Antibody Fv design against a Methanosarcina DUF2383 protein

The target is a DUF2383 domain-containing protein from Methanosarcina, possibly a single domain of it. The site is helical, with acidic side chains alongside leucines and isoleucines.

Target: MTEDMDRIALEGQIKNIQTLIELDEEDIKGYTEDLATQNITEGPHYDETMEIIREKKIHLGELYKKLEILKDETLSSKERILRSLRVC

Starting Fv: VH: EVQLVESGGGLVQPGGSLRLSCVASGLRFLSRAQSWVRQAPGKGLEWVSAITRRSGKTYYSDSVKGRFTISRDSSMNTLYLQMDSLRVEDTAVYFCAREVHRVRPDGGKTVRIIDYWGQGTLVTVSS VL: QSVVTQPPSVSAAPGQKVTISCSGGSFNILLSDISWYQQLPGTAPKLLIYDNDQRPSGIPDRFSGSKSGTSATLDITGLQTGDEADYYCGTGPYGLSFAVFGGGTKLTVL

Modelled complex:
Amino acid sequence: MTEDMDRIALEGQIKNIQTLIELDEEDIKGYTEDLATQNITEGPHYDETMEIIREKKIHLGELYKKLEILKDETLSSKERILRSLRVC
Amino acid sequence: EVQLVESGGGLVQPGGSLRLSCVASGLRFLSRAQSWVRQAPGKGLEWVSAITRRSGKTYYSDSVKGRFTISRDSSMNTLYLQMDSLRVEDTAVYFCAREVHRVRPDGGKTVRIIDYWGQGTLVTVSS
Amino acid sequence: QSVVTQPPSVSAAPGQKVTISCSGGSFNILLSDISWYQQLPGTAPKLLIYDNDQRPSGIPDRFSGSKSGTSATLDITGLQTGDEADYYCGTGPYGLSFAVFGGGTKLTVL
Repeated sequence: MTEDMDRIALEGQIKNIQTLIELDEEDIKGYTEDLATQNITEGPHYDETMEIIREKKIHLGELYKKLEILKDETLSSKERILRSLRVC
Repeated sequence: EVQLVESGGGLVQPGGSLRLSCVASGLRFLSRAQSWVRQAPGKGLEWVSAITRRSGKTYYSDSVKGRFTISRDSSMNTLYLQMDSLRVEDTAVYFCAREVHRVRPDGGKTVRIIDYWGQGTLVTVSS
Repeated sequence: QSVVTQPPSVSAAPGQKVTISCSGGSFNILLSDISWYQQLPGTAPKLLIYDNDQRPSGIPDRFSGSKSGTSATLDITGLQTGDEADYYCGTGPYGLSFAVFGGGTKLTVL
């Protein structure tokens, strides 16, 4: 792949990761507010919603790590993309 | 039962405007995101725009940015697409769609999916 | 058009198997969670597969999805005449549902 094609892919991936971060943060706040406004503190609906929040917080942490790698100017565009795929 | 019904399509000349509506029924709350997806005659699906439930943040494809505006009413039951400066290439069936979250069977991951679709409304842009 | 490529058509007899591919540039599929949609004639799309290989409730197991490297596939076994439809893959980084669709594949059941 040419260096120009790698740069285009990198910029697109950074934008995509930033969008996913925004969406996860939006969802965490939205679910938290929904539980509070509906006074839901226990039961199957509460348990399922808290599992969603927990998983999204974990995923959000992974997204920030990926973004850090994608912005690492000591790496080539291709290496930034490939290393970001290894984040768990 | 959830139903999404689009309306507002029709015939319009290039440079004209149309406003599409999508009314949700059978469901008292909206998903986390609501979106428009279009399909030109004989062509595939193309995502157009989305708006988030909580903050109302909007997203647009590059093909429509600056010309189309997504919005919703205060109840969030009606989704709108204001289409300005219409071009022949905007000719399509416009579907509204709702994003939902599903927890995978193992319980440790959520995914975003488009699980509810309307039947579409046709927009024809022609001289 | 689409940065993601599907064969324009496939066909097979009832009871047979078909495979529909979804492919793109080196990073398009690799970076994405893949969904598949069925569009019966004159209807809206219906979700068939999400997160590469997961079936929503109500989708029979003769529909299956997989992803390997830069390619994803939808397999349909035990073909029925009612499976005659257009099939789309949907791609989006990390499950972003408002992303890119493939060009579509028309399935004809002979």

All structures and binding outcomes here are computed, not measured. Numbering is sequential along each chain, not an antibody scheme. Binder residues are labelled heavy-chain or light-chain; the residues they contact are the target's. The baseline is the best design so far.

1. The heavy chain takes arginine in place of Thr52 (hydrogen-bonded to Glu26), histidine in place of Tyr59 (contacting Thr19, Glu22 and Leu23) and tyrosine in place of Arg112 (salt-bridged to Asp24 and Asp27). Methionine replaces light-chain Leu31 (against Gln13, Ile81 and Leu85). Against the baseline, predicted binding is inferior. No reliable pose emerges; losing charge pairs may contribute.

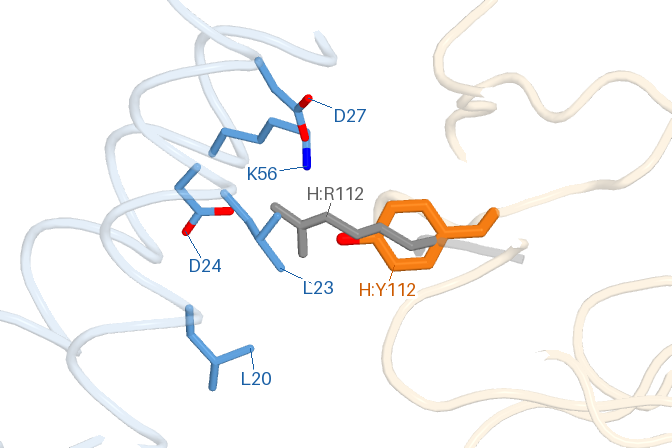
Tyrosine (orange) in place of heavy-chain Arg112 (gray), with target Asp24, Asp27 and Lys56 (blue). The close-ups each come from a single predicted structure, whose polar contacts are dashed; the text counts only contacts that most of the models share.

2. Histidine replaces heavy-chain Arg32 (on Tyr31 and Asp34), and arginine replaces heavy-chain Lys57 (on Glu22). Glycine replaces light-chain Tyr94 (on Leu20), and isoleucine replaces light-chain Phe98 (on Leu23). Engagement will likely be preserved, and the baseline stays. Heavy-chain Arg57 forms a salt bridge with Glu22, perhaps offsetting the lost Asp34 bridge and packing.

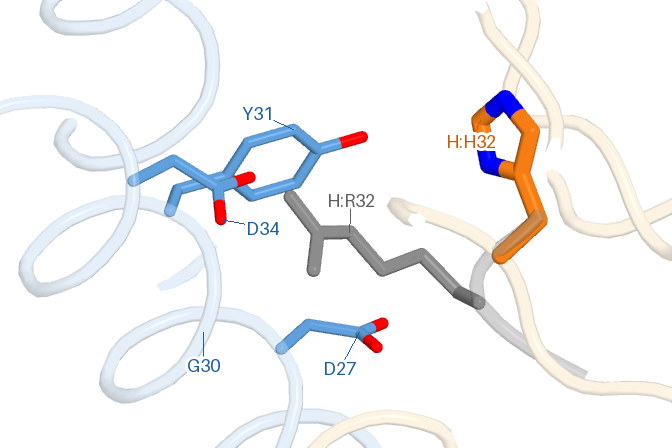
Histidine in place of heavy-chain Arg32, with target Tyr31 and Asp34.

3. The heavy chain takes tyrosine in place of Phe29 (no lasting contact), valine in place of Arg54 (salt-bridged to Glu26 and Glu33), threonine in place of Ser55 (hydrogen-bonded to Glu26) and alanine in place of Val103 (grazing Ile52). Predicted affinity improves, and all four carry forward. Heavy-chain Tyr29 reaches Gln38, while heavy-chain Val54 and Thr55 pack on Glu26 and retain their hydrogen bonds to it. A snug fit may matter more here than the lost salt bridges, though no mutation is isolated.

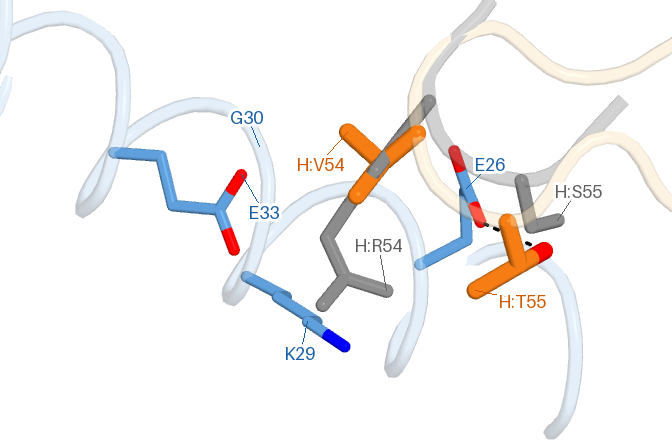
Valine and threonine in place of heavy-chain Arg54 and Ser55, with target Glu26, Lys29 and Glu33.

4. Serines replace heavy-chain Leu30 (no lasting contact) and Thr55 (on Glu26), tyrosine replaces heavy-chain Arg112 (on Leu23, Asp24 and Asp27), and phenylalanine replaces light-chain Leu31 (on Gln13 and Leu85). This is probably a much weaker binder than the baseline. Its placement is uncertain, but tyrosine cannot supply the positive charge that suits two aspartates.

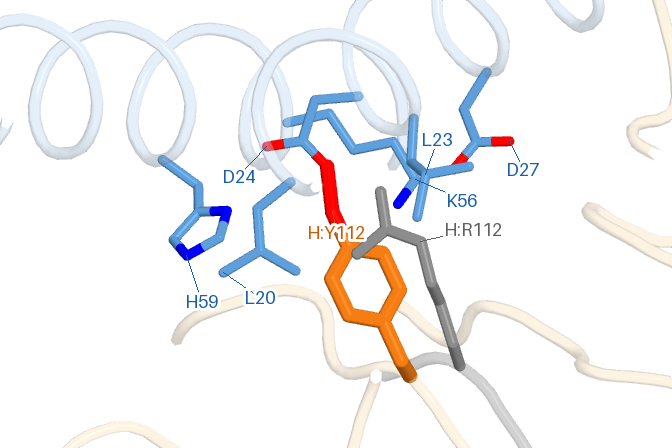
Tyrosine in place of heavy-chain Arg112, with target Leu23, Asp24 and Asp27.

5. Asparagine replaces heavy-chain Tyr29 (on Gln38), and arginines replace heavy-chain Thr55 (on Glu26), Lys57 (salt-bridged to Glu22) and Gly108 (grazing Glu55). Modelled binding is inferior to the baseline's. There is no dependable pose to explain why, but adding positive charge near acidic residues is apparently not enough.

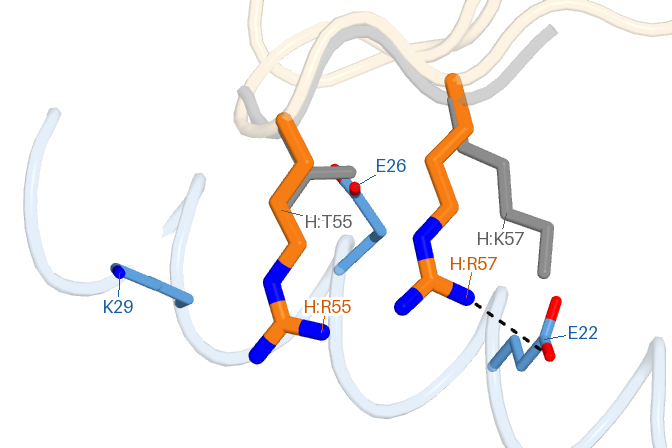
Arginines in place of heavy-chain Thr55 and Lys57, with target Glu22, Glu26 and Lys29.

6. This step puts serine in place of heavy-chain Thr110 (hydrogen-bonded to Glu55) and phenylalanine in place of light-chain Leu31 (on Gln13 and Leu85). Engagement will likely be severely impaired. The pose is unresolved: the ring may crowd the target, or serine may hold its hydroxyl less firmly than branched threonine.

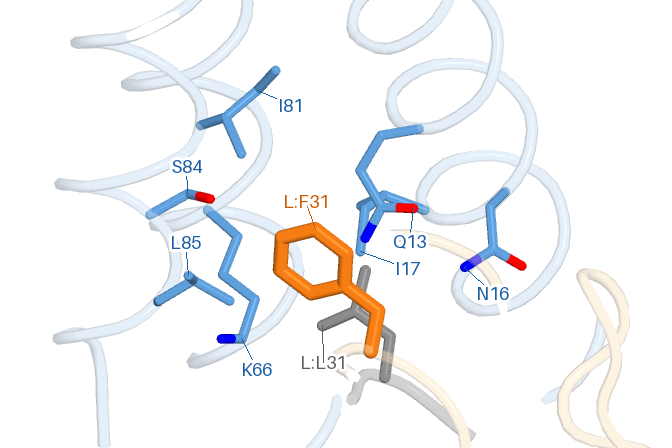
Phenylalanine in place of light-chain Leu31, with target Gln13, Ile81 and Leu85.

7. Aspartate replaces heavy-chain Tyr59 (hydrogen-bonded to Glu22). The light chain takes isoleucine in place of Leu30 (on Leu85), valine in place of Leu31 (on Gln13 and Leu85) and alanine in place of Phe98 (now without lasting contact). Predicted affinity is greatly reduced. No pose is trustworthy, though repulsion from Glu22 and poorer hydrophobic packing are plausible causes.

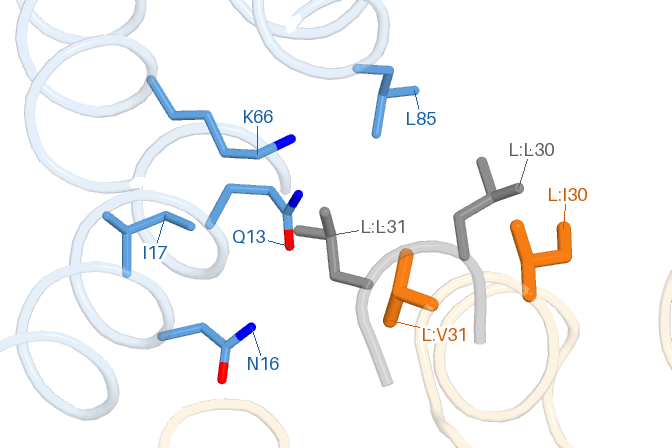
Isoleucine and valine in place of light-chain Leu30 and Leu31, with target Gln13 and Leu85.

8. The heavy chain takes phenylalanine in place of Arg32 (on Tyr31 and Asp34), serine in place of Gly108 (grazing Glu55) and tyrosine in place of Arg112 (on Leu23, Asp24 and Asp27). The variant probably binds far more weakly than the baseline. It finds no convincing pose, perhaps because neutral rings leave those aspartates without their partners.

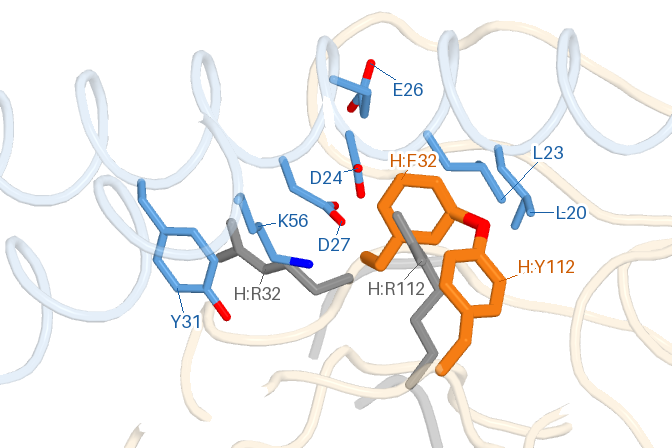
Phenylalanine and tyrosine in place of heavy-chain Arg32 and Arg112, overlaid on the earlier pose, with target Asp24, Asp27 and Tyr31.

9. Phenylalanine replaces heavy-chain Tyr29 (on Gln38), tyrosine replaces heavy-chain Arg32 (on Tyr31 and Asp34), and threonine replaces light-chain Gly95 (grazing Thr19). Computed binding is far inferior to the baseline's. Docking is uncertain. Histidine was tolerated at heavy-chain position 32, so ring bulk, or the other mutations, may matter more than lost charge.

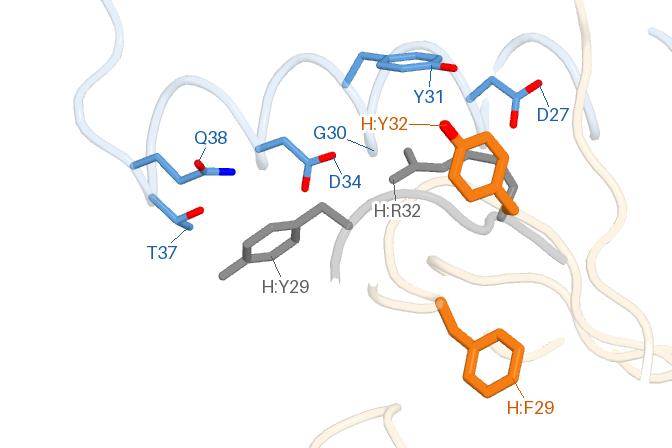
Phenylalanine and tyrosine in place of heavy-chain Tyr29 and Arg32, with target Tyr31, Asp34 and Gln38.

10. The heavy chain takes threonine in place of Gly108 (grazing Glu55), glycine in place of Thr110 (hydrogen-bonded to Glu55) and serine in place of Arg112 (on Leu23, Asp24 and Asp27). Threonine replaces light-chain Tyr94 (now grazing Asn16). Engagement will likely be impaired. The replacements make glancing contacts at most, and heavy-chain Arg32 swings from Asp34 to Asp27, seemingly an incomplete substitute for the lost salt bridges.

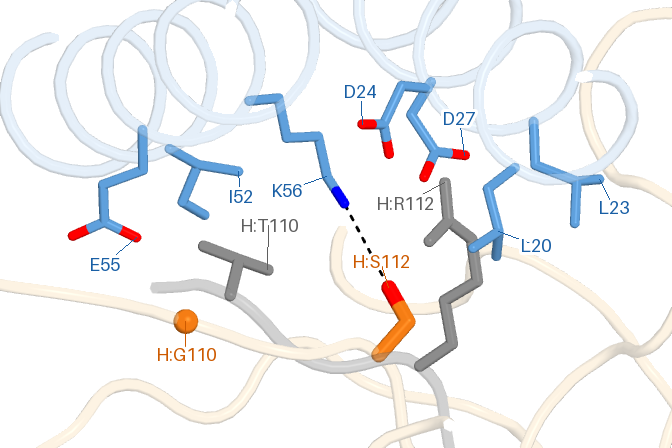
Glycine and serine in place of heavy-chain Thr110 and Arg112, with target Asp24, Asp27 and Glu55.

11. The heavy chain takes leucine in place of Tyr29 (on Gln38), glutamine in place of Tyr59 (hydrogen-bonded to Glu22) and asparagine in place of Arg112 (on Leu23, Asp24 and Asp27). Expected affinity drops sharply. No firm pose results; the amides can donate hydrogen bonds but may lack the necessary reach or charge.

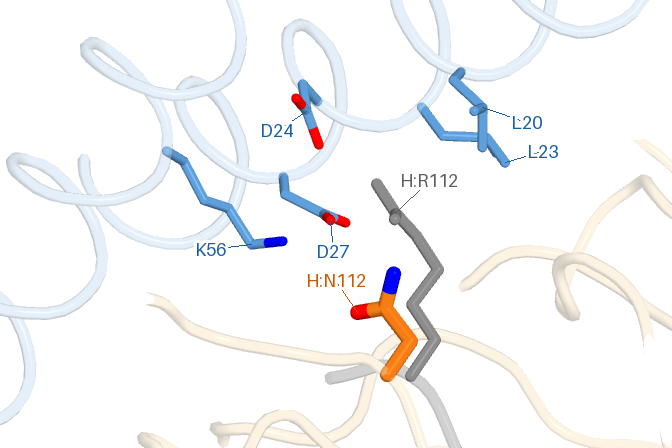
Asparagine in place of heavy-chain Arg112, with target Asp24, Asp27 and Lys56.

12. Serine replaces heavy-chain Gly108 (grazing Glu55), glycine replaces light-chain Leu96 (on Lys15), and leucine replaces light-chain Phe98 (no lasting contact). This is probably a much stronger binder, and it becomes the baseline. Light-chain Leu98 packs on Leu23, heavy-chain Val54 reaches Gly30, and heavy-chain His101 regains a hydrogen bond to Asp27 that was lost in step 3. The other two replacements only brush the target. Together, the mutations may let the loops seat better.

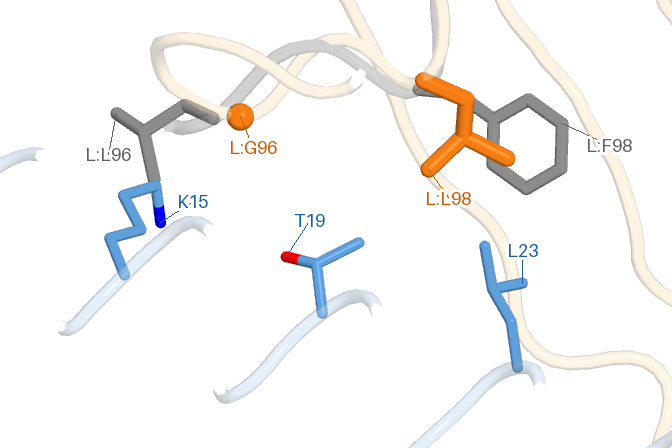
Glycine and leucine in place of light-chain Leu96 and Phe98, with target Lys15, Thr19 and Leu23.

13. This step puts serine in place of heavy-chain Val54 (on Glu26, Lys29 and Gly30) and glutamate in place of light-chain Leu98 (on Leu23). Predicted binding is far inferior to the baseline's. The serine gains a hydrogen bond to Glu33 but loses valine's packing, and the glutamate makes no lasting contact. Both spots seem to prefer compact nonpolar side chains.

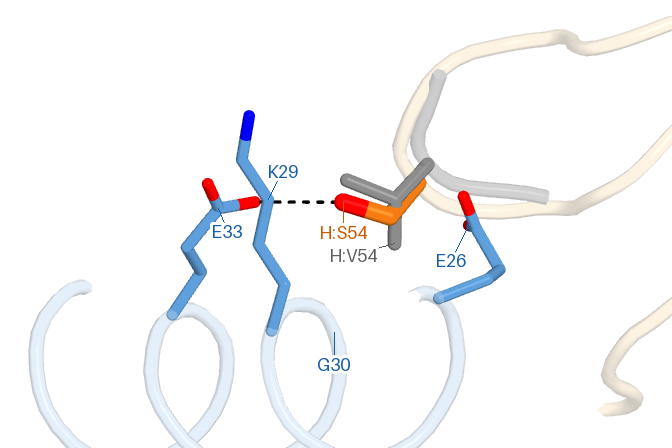
Serine in place of heavy-chain Val54, with target Glu26, Lys29, Gly30 and Glu33.

14. Serines replace heavy-chain Leu30 (no lasting contact) and light-chain Asn28 (grazing Gln13 and Asn16). Engagement will likely be enhanced, and both carry forward. Neither serine makes substantial contact. Light-chain Leu31 recovers its packing on Leu85 while heavy-chain Tyr29 leaves Gln38, so the contacts do not clearly explain the gain.

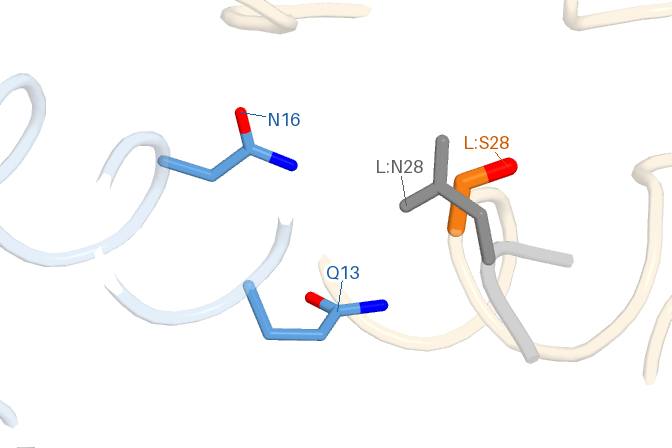
Serine in place of light-chain Asn28, with target Gln13 and Asn16.

15. Serine replaces heavy-chain Thr110 (hydrogen-bonded to Glu55), and leucine replaces light-chain Pro93 (on Thr19 and Leu20). Predicted affinity is greatly reduced. The leucine adds packing on Asn16, but the serine loses Glu55. Heavy-chain Arg32, heavy-chain Thr52 and light-chain Leu98 also lose interactions, suggesting that the whole interface shifts.

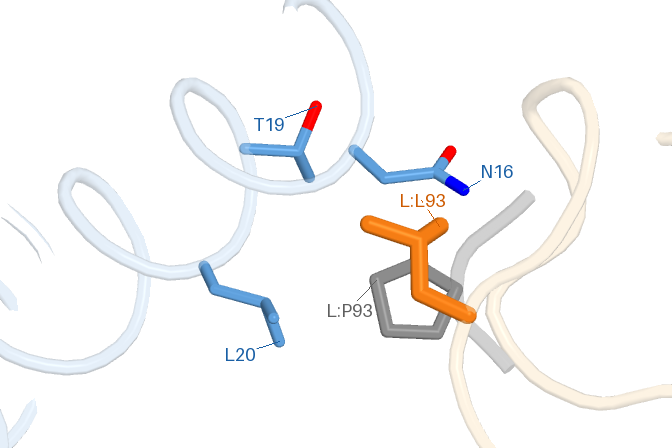
Leucine in place of light-chain Pro93, with target Asn16, Thr19 and Leu20.

The best design comes from step 14 and combines the mutations of steps 3, 12 and 14. It is predicted to bind far better than the start, with a confidently modelled interface.

Final Fv: VH: EVQLVESGGGLVQPGGSLRLSCVASGLRYSSRAQSWVRQAPGKGLEWVSAITRVTGKTYYSDSVKGRFTISRDSSMNTLYLQMDSLRVEDTAVYFCAREVHRARPDGSKTVRIIDYWGQGTLVTVSS VL: QSVVTQPPSVSAAPGQKVTISCSGGSFSILLSDISWYQQLPGTAPKLLIYDNDQRPSGIPDRFSGSKSGTSATLDITGLQTGDEADYYCGTGPYGGSLAVFGGGTKLTVL

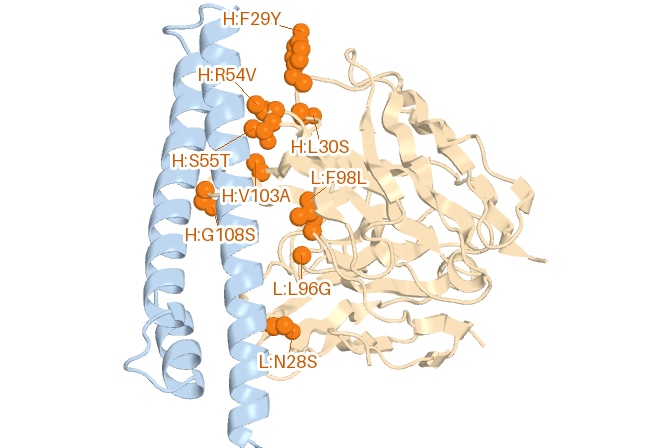
The final complex, with the target pale blue, the binder pale orange and mutated side chains as orange spheres.

The predictions favor a heavy chain that meets the target's acidic residues: Arg112 for Asp24 and Asp27, Arg32 and Arg53 for Asp34, His101 for Asp27 and Tyr31, and hydroxyls from Tyr59 for Glu22 and Thr110 for Glu55. Around target Glu26, they favor compact, branched side chains, as in heavy-chain Thr52, Val54 and Thr55. The light chain supplies nonpolar packing: Phe27 on Ala9 and Ile81, Leu30 and Leu31 on Leu85, Pro93 on Thr19 and Leu20, and Leu98 on Leu23.

Every variant replacing heavy-chain Tyr59, Thr110 or Arg112, or light-chain Leu31, fares worse, although always alongside other mutations. The predictions also discourage large aromatics at heavy-chain position 32, indiscriminate added arginines, and polar replacements for the packing at heavy-chain 54 and light-chain 98.